Interviewer: The starting design is an antibody Fv against a DUF3892 domain-containing protein from Bacillota.

Target: MKKEKTSKKTRFVAARRNSDGTLSEFKDNNGKTYDYEQALEAVEQGMIENALPFTGRDGARHIRGINDGDESTNLRNLKEF

Starting design: VH: QVQLVQSGAEVKKPGASVKVSCKASGYTFTDWGIHWVRQAPGQGLEWMGYINTKKGKTKYAQNFQDRVTMTRDTSISTAYMELSRLRSDDTAVYYCARIADDPLGGAYFAYWGQGTTVTVSS VL: DIVMSQSPSSLSASVGDRVTITCKSSQSVTLSPGNAKYLAWYQQKPGKSPKLLIYWASTRASGVPDRFSGSGSGTDFTLTISSLQPEDFATYYCQQFLVRTTFGQGTKLEIK

Here is the predicted structure of the unmutated complex.
């Protein structure tokens, strides 16, 4: 059964990085690109299957990968685009 | 060992401002932001905002955006919350808080100051 | 903002009773990736600061007795005290931390 109305199998497949190495932009498996704020909003809405939101020590909202022990789900491993 | 110690109770008139302090100890102050939460008498808890203690950057809840200012002094490990143009419904206990040290993150609060009672009355 | 509604607003119970407090969010605070549940529970005694009890819906904070447990998913969460003790007289709050922290209105537990 496919649930196409409320949840799509969208995932981040590539990323760009700032000069300090932090992630700045994402691309999904449908070719859509996100700046960081767009990505965070999509993640907070539960629309991205390989990412979760979190609040860092600094109080800011951030994006992390799923911590399931699989290195392939680590967002640091996304290819550059 | 983490401690947040706040300044004492305040009584203010409508239209005035109040500045509450929160002194941190038991950890490196600039490694962790400080959040502020208030509680009106007989009511629940309301998040007001946070300050990044290293850089001083702030984020405020929409209800407080135009009246609250959060600052810090890193030399004495102290955060401040100032609320201006006080009204009687600002009567509350004001808490500073810090989030837990959780590698998964999350804005849930393991450490709380003792609270500062602010009473606004004519 | 995500509205957190607790039930009941207050209750009275005897020492040794099993107590269940519920918390309902206006939208899901559970995200499908990792089944992550952005919910915490606090205990607050009169004149004291809140004390963290449960985080990530079911994980007990350090030093919290085993009689406290949390469960739930999606929009519906519960805090259970399996055998009520005299020191459990307090008000209990749920909190979502998915987007711009909000708290439930509280449940006052009185011991008879």
């Amino acid at each position: 059964m496919k649930k196409e109305k409320t949840s799509k199998k969208t995932r981040f497949v590539a990323a760009r990085r700032n000069s300090d190495g932090t992630l700045s932009e994402f691309k999904d498996n449908n070719g859509k690109t996100y700046d960081y704020e767009q990505a965070l909003e999509a993640v907070e809405q539960g629309m991205i299957e390989n990412a979760l939101p979190f609040t860092g020590r600094d109080g800011a909202r951030h994006i992390r990968g799923i911590n399931d022990g699989d290195e392939s789900t680590n967002l640091r491993n996304l290819k550059e685009f | 060992q983490v401690q947040l110690v706040q300044s004492g109770a305040e009584v203010k008139k409508p239209g005035a401002s109040v500045k509450v302090s929160c002194k941190a100890s038991g950890y490196t102050f600039t490694d962790w932001g400080i959040h502020w939460v208030r509680q009106a008498p007989g009511q629940g808890l309301e998040w007001m905002g946070y300050i990044n203690t290293k850089k001083g950057k702030t984020k405020y809840a929409q209800n407080f955006q135009d009246r609250v200012t959060m600052t810090r002094d890193t030399s004495i490990s102290t955060a401040y919350m100032e609320l201006s143009r006080l009204r009687s419904d600002d009567t509350a206990v004001y808490y500073c808080a810090r989030i837990a040290d959780d590698p998964l993150g999350g804005a849930y609060f393991a450490y709380w100051g003792q609270g500062t009672t602010v009473t606004v009355s004519s | 903002d995500i509205v957190m509604s607790q039930s009941p607003s207050s209750l009275s119970a005897s020492v040794g009773d099993r107590v269940t407090i519920t918390c309902k969010s206006s939208q899901s605070v559970t995200l499908s990736p990792g089944n992550a549940k952005y919910l915490a529970w606090y205990q607050q005694k009169p004149g004291k600061s809140p004390k963290l009890l449960i985080y990530w819906a079911s994980t007990r904070a350090s030093g919290v007795p085993d009689r406290f447990s949390g469960s739930g998913s999606g929009t519906d969460f519960t805090l259970t005290i399996s055998s009520l003790q005299p020191e459990d007289f307090a008000t209990y709050y749920c909190q979502q931390f998915l987007v711009r922290t909000t708290f439930g209105q509280g449940t006052k537990l009185e011991i008879k």

How does it sit?

Designer: The heavy-chain loops hold target T55 to G59: heavy-chain W32 and G33 meet R57, Y50 meets G59, and G106 and A107 meet T55. Heavy-chain L104 reaches target R64. Light-chain L31, P33, A36 and Y38 gather around target L52 and P53, while light-chain V99 rests against target E44. Numbering is sequential along each chain. These structures and binding effects are model predictions, so experiments might show something different.

Interviewer: How do you rate heavy-chain Y50H with light-chain L98K?

Designer: Very harmful, by prediction. The tyrosine lies against target G59 and hydrogen-bonds to its backbone, while the leucine grazes target E44 and P53. The variant cannot be placed reliably, and either mutation could be responsible.

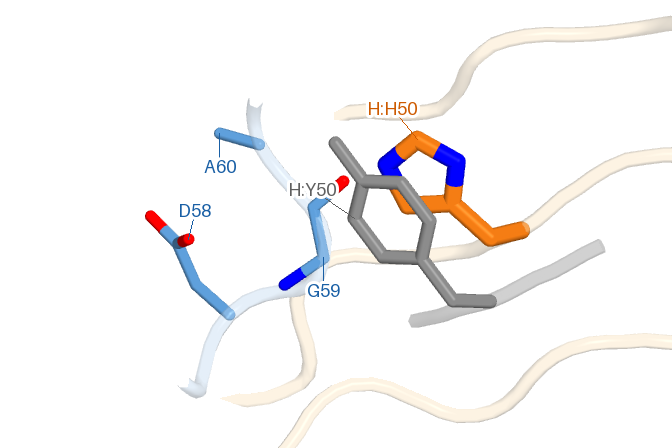
Heavy-chain Y50H, with the old side chain gray, the new one orange, and target D58, G59 and A60 blue. Throughout, dashed lines are the polar contacts of just the one model drawn; some don't hold up in repeat predictions, and the text doesn't count them.

Interviewer: Does heavy-chain D31E with light-chain Y38M give the target a stronger partner?

Designer: No, a far weaker one is predicted, with no dependable pose. Heavy-chain D31 only brushes target R57, whereas light-chain Y38 hydrogen-bonds to the backbone of target P53. Methionine lacks that hydroxyl, a plausible but unisolated cause.

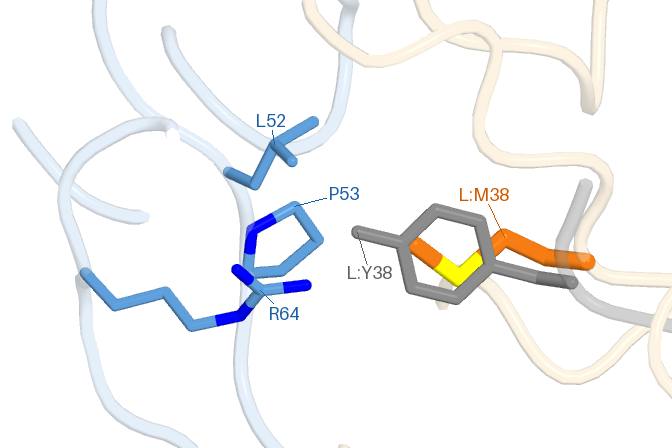
Light-chain Y38M with target L52, P53 and R64.

Interviewer: Should I expect heavy-chain A107N to boost binding?

Designer: No, expect a steep decline. This CDR-H3 alanine sits against target T55. The new pose is uncertain, but there may be too little room for asparagine.

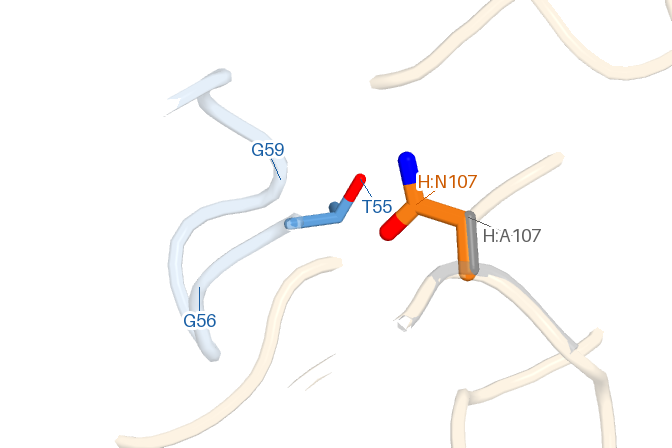
Heavy-chain A107N laid onto the earlier design's pose, with target T55, G56 and G59.

Interviewer: Does light-chain A36W show enhanced affinity over the running best?

Designer: No, predicted affinity is diminished. Alanine's methyl touches target L52, and a bulky indole may fit poorly there, though no trustworthy pose shows how.

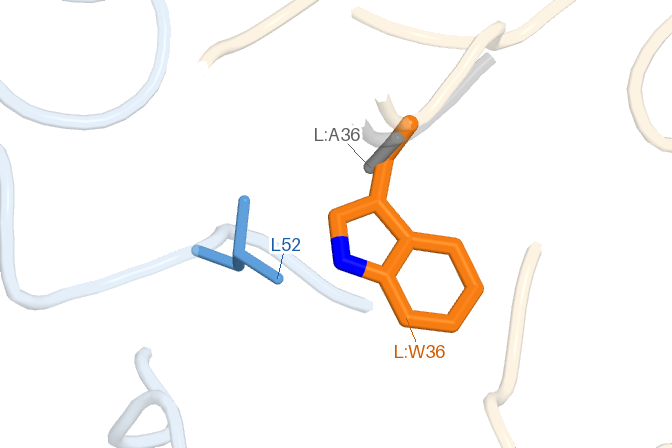
Light-chain A36W with target L52.

Interviewer: What happens with light-chain A36M and W56D?

Designer: Predicted binding stays about level. Methionine keeps the contact with target L52, suggesting that a flexible side chain fits. Aspartate gives up tryptophan's faint touch on target R64. Heavy-chain L104 and G106 also release target R64 and T55, at no evident net cost.

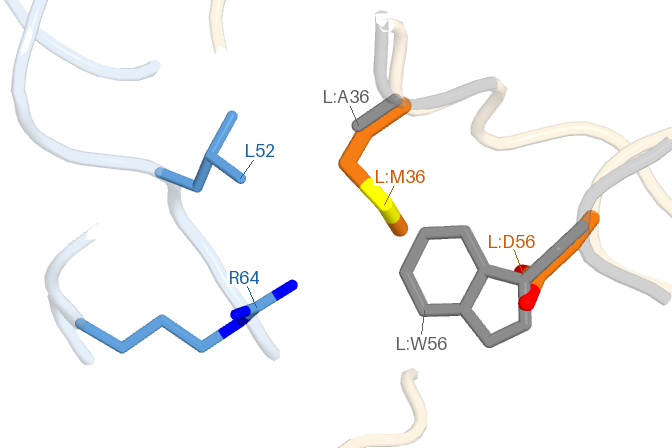
Light-chain A36M and W56D with target L52 and R64.

Interviewer: Rate heavy-chain T53A with L104Y.

Designer: Neutral, by prediction. Neither residue at heavy-chain 53 steadily touches the target. Tyrosine stays against target R64 and adds a hydrogen bond to target N67, but backbone bonds to target R64 and T55 disappear, perhaps cancelling the gain.

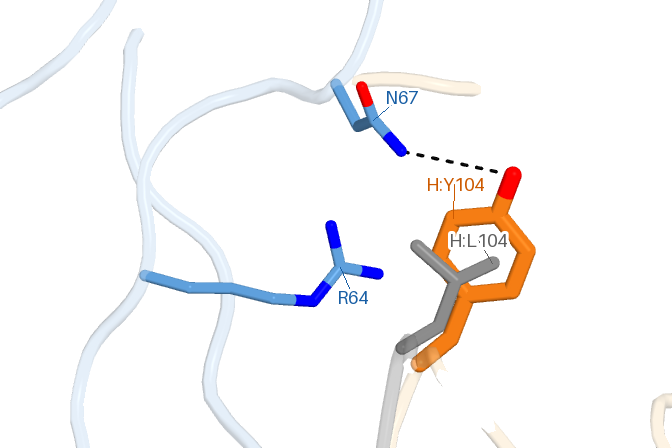
Heavy-chain L104Y with target R64 and N67.

Interviewer: Does heavy-chain I99S with light-chain Y38M make a stronger partner?

Designer: No, a much weaker one is computed. The isoleucine only skims target T55 to R57, and the tyrosine that bonds to target P53 is again removed. Suspicion of Y38M grows, but it has company both times, and this pose is also unresolved.

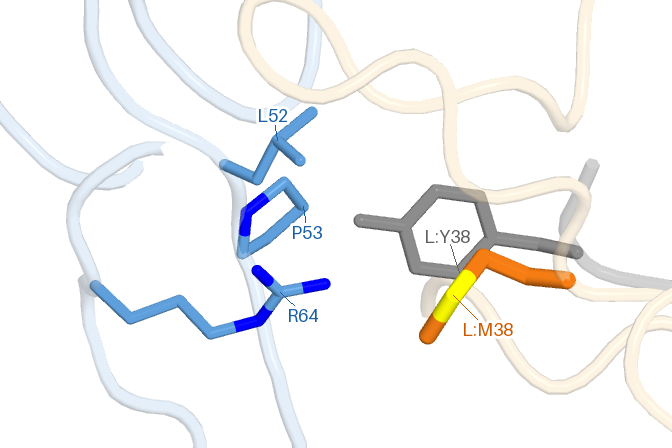
Light-chain Y38M laid onto the earlier design's pose, with target L52, P53 and R64.

Interviewer: Should I expect a boost from light-chain T30S and V99T?

Designer: Yes, a boost is predicted, and this replaces the start as the running best. Light-chain 30 makes no steady contact either way. Threonine, shaped like valine but polar, stays against target E44. The backbones of light-chain L98 and T99 now bond to target R61, and the bond to target T55 shifts from heavy-chain G106 to G105. The loops may settle better, though neither mutation earns sole credit.

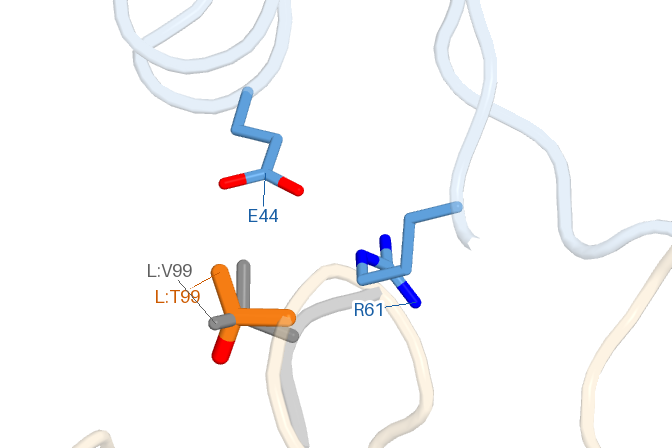
Light-chain V99T with target E44 and R61.

Interviewer: Is affinity enhanced by heavy-chain D101S with light-chain T99S?

Designer: No, modelled affinity falls. In the running best, heavy-chain D101 forms a salt bridge with target R57, which serine loses. Light-chain S99 scarcely reaches target E44, and both backbone bonds to target R61 go. Either site could matter.

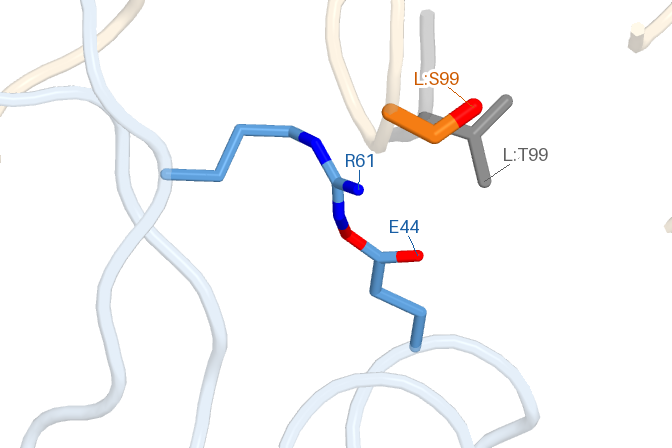
Light-chain T99S with target E44 and R61.

Interviewer: What happens when the binder carries light-chain F97Y?

Designer: Binding is expected to stay level. Phenylalanine merely grazes target R61 and tyrosine makes no lasting contact, so little seems at stake.

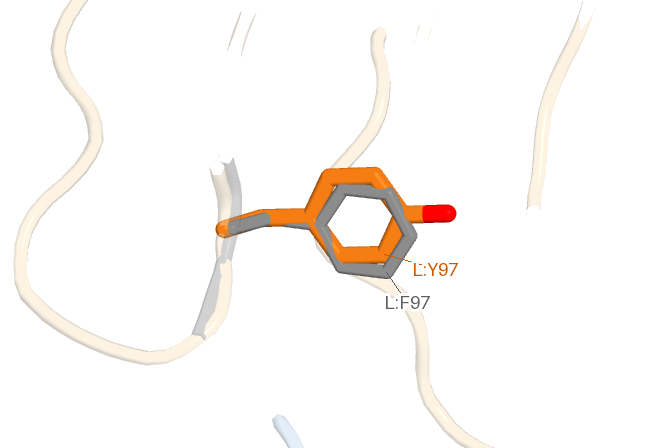
Light-chain F97Y, with no target residue close enough to draw.

Interviewer: How does light-chain L31W rate?

Designer: Very harmful, the prediction says. Leucine nestles against target L52 and P53, a natural hydrophobic match. Tryptophan is probably too large, although the variant has no reliable pose to confirm it.

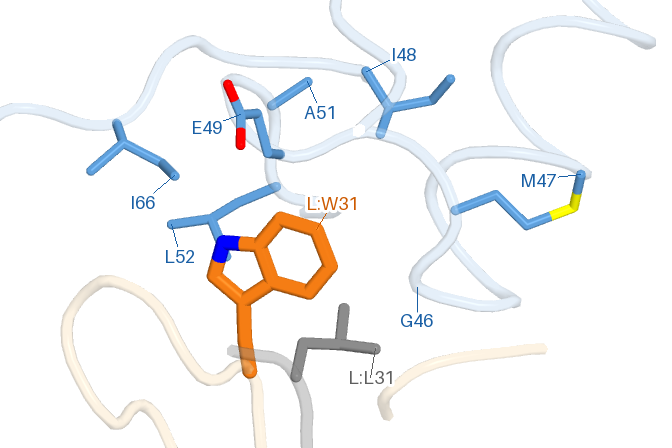
Light-chain L31W with target residues including E49, L52 and I66.

Interviewer: Does heavy-chain N52D give the target a stronger partner?

Designer: Yes, a stronger one is predicted, and it becomes the running best. Asparagine hardly touches target D58, whereas aspartate presses against it, as heavy-chain Y50 now does too. Closer packing may help, but neighboring negative charges should repel, so the contacts don't fully explain the gain.

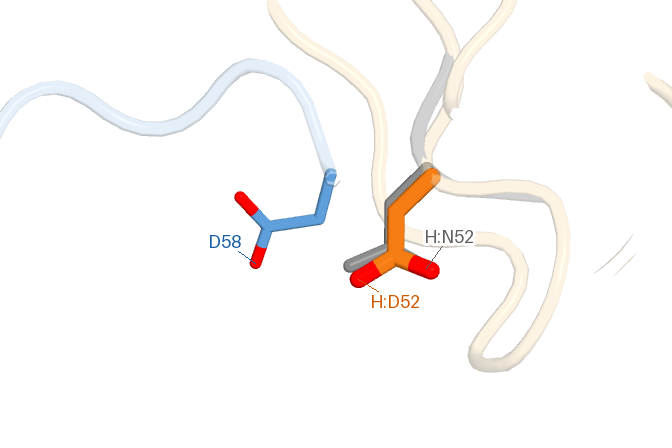
Heavy-chain N52D with target D58.

Interviewer: Should heavy-chain D101H with light-chain T99W boost binding?

Designer: No, expect a large decline. The salt bridge to target R57 becomes a hydrogen bond from histidine. Tryptophan still touches target E44, but heavy-chain G105 loses its bond to target T55. Lost charge pairing, added bulk or both could be responsible.

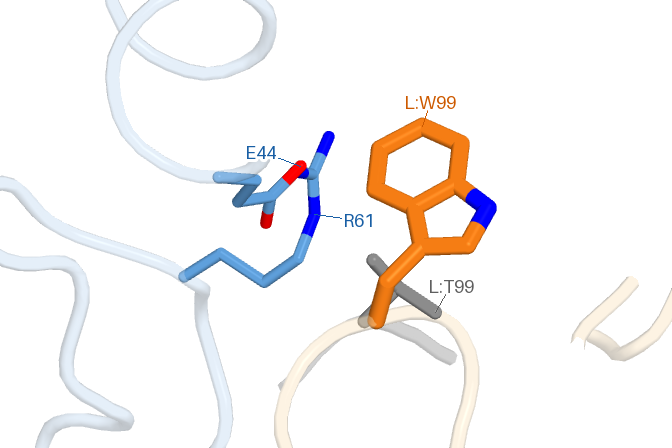
Light-chain T99W with target E44 and R61.

Interviewer: Does the design with heavy-chain Y50H and A107T show enhanced affinity?

Designer: No, computed affinity is diminished. Histidine bonds to the backbone of target D58 and G59 but loses tyrosine's packing against D58. Threonine adds a hydrogen bond to target T55, whose backbone partner reverts from heavy-chain G105 to G106. The added polar bonds may not repay a poorer fit.

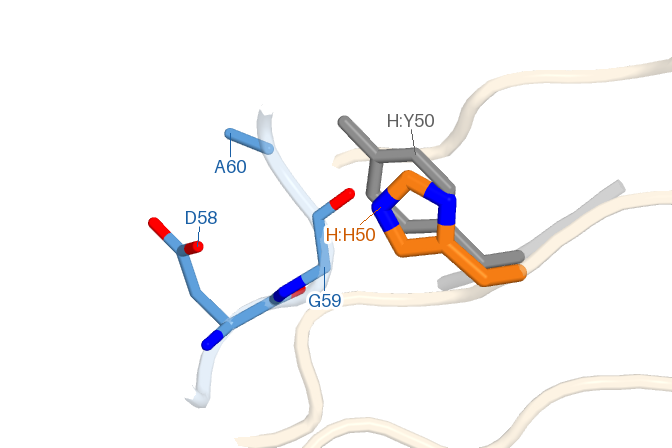
Heavy-chain Y50H with target D58, G59 and A60.

Interviewer: What happens with heavy-chain G33A and A107G?

Designer: Predicted binding improves, and both mutations join the running best. The new alanine keeps the backbone bond to target R57 and gains contact with target D58, which heavy-chain Y50 relinquishes. The new glycine eases away from target T55. Added packing or relieved crowding could explain it.

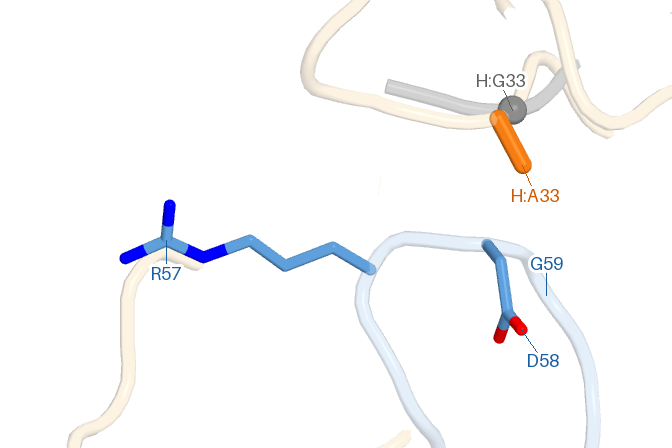
Heavy-chain G33A with target R57, D58 and G59.

Interviewer: Rate heavy-chain D52Q with light-chain G34N.

Designer: Predicted to be neutral, so neither is kept. Glutamine stays against target D58, removes the like-charge pairing and bonds to its backbone. Asparagine trades glycine's slight touch on target I66 for contact with target L52. The contacts don't explain why no gain follows.

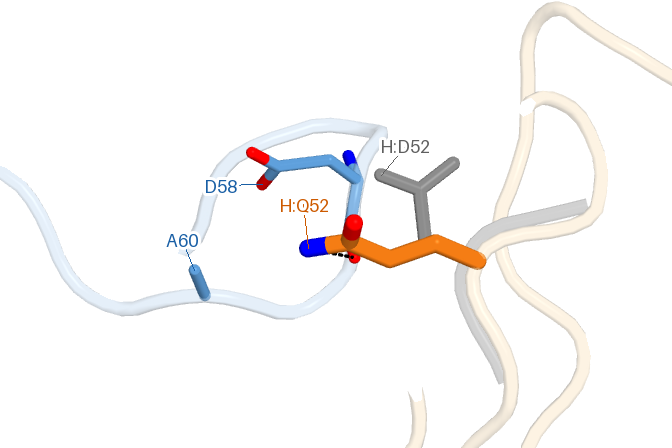
Heavy-chain D52Q with target D58 and A60.

Interviewer: Which design is best overall?

Designer: The one carrying heavy-chain G33A, N52D and A107G with light-chain T30S and V99T. It is predicted to bind far better than the start, with a confidently modelled interface.

Final design: VH: QVQLVQSGAEVKKPGASVKVSCKASGYTFTDWAIHWVRQAPGQGLEWMGYIDTKKGKTKYAQNFQDRVTMTRDTSISTAYMELSRLRSDDTAVYYCARIADDPLGGGYFAYWGQGTTVTVSS VL: DIVMSQSPSSLSASVGDRVTITCKSSQSVSLSPGNAKYLAWYQQKPGKSPKLLIYWASTRASGVPDRFSGSGSGTDFTLTISSLQPEDFATYYCQQFLTRTTFGQGTKLEIK

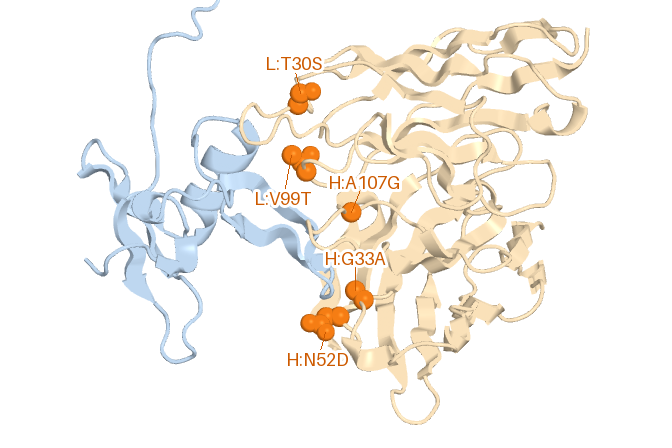
The whole final complex, with the target pale blue, the binder pale orange and side chains that differ from the start as orange spheres.

Interviewer: What does this target want from a binder?

Designer: Around target L52 and P53, the predictions favor moderately sized hydrophobic residues: leucine at light-chain 31 and 98, proline at 33 and alanine at 36, with light-chain Y38 supplying a hydrogen bond. Beside target E44, they favor threonine at light-chain 99.

Along target T55 to A60, they favor a close backbone fit, with small residues at heavy-chain 33, 105 and 107 and aromatic packing from heavy-chain W32 and Y50. Heavy-chain D101 seems worth keeping near target R57. Aspartate or glutamine at heavy-chain 52 can lie against target D58, and leucine or tyrosine at heavy-chain 104 against target R64.

They disfavor tryptophan at light-chain 31 or 36 and asparagine at heavy-chain 107. Replacing heavy-chain Y50 or D101, or light-chain Y38 or T99, also looks risky, though that evidence comes only from paired mutations.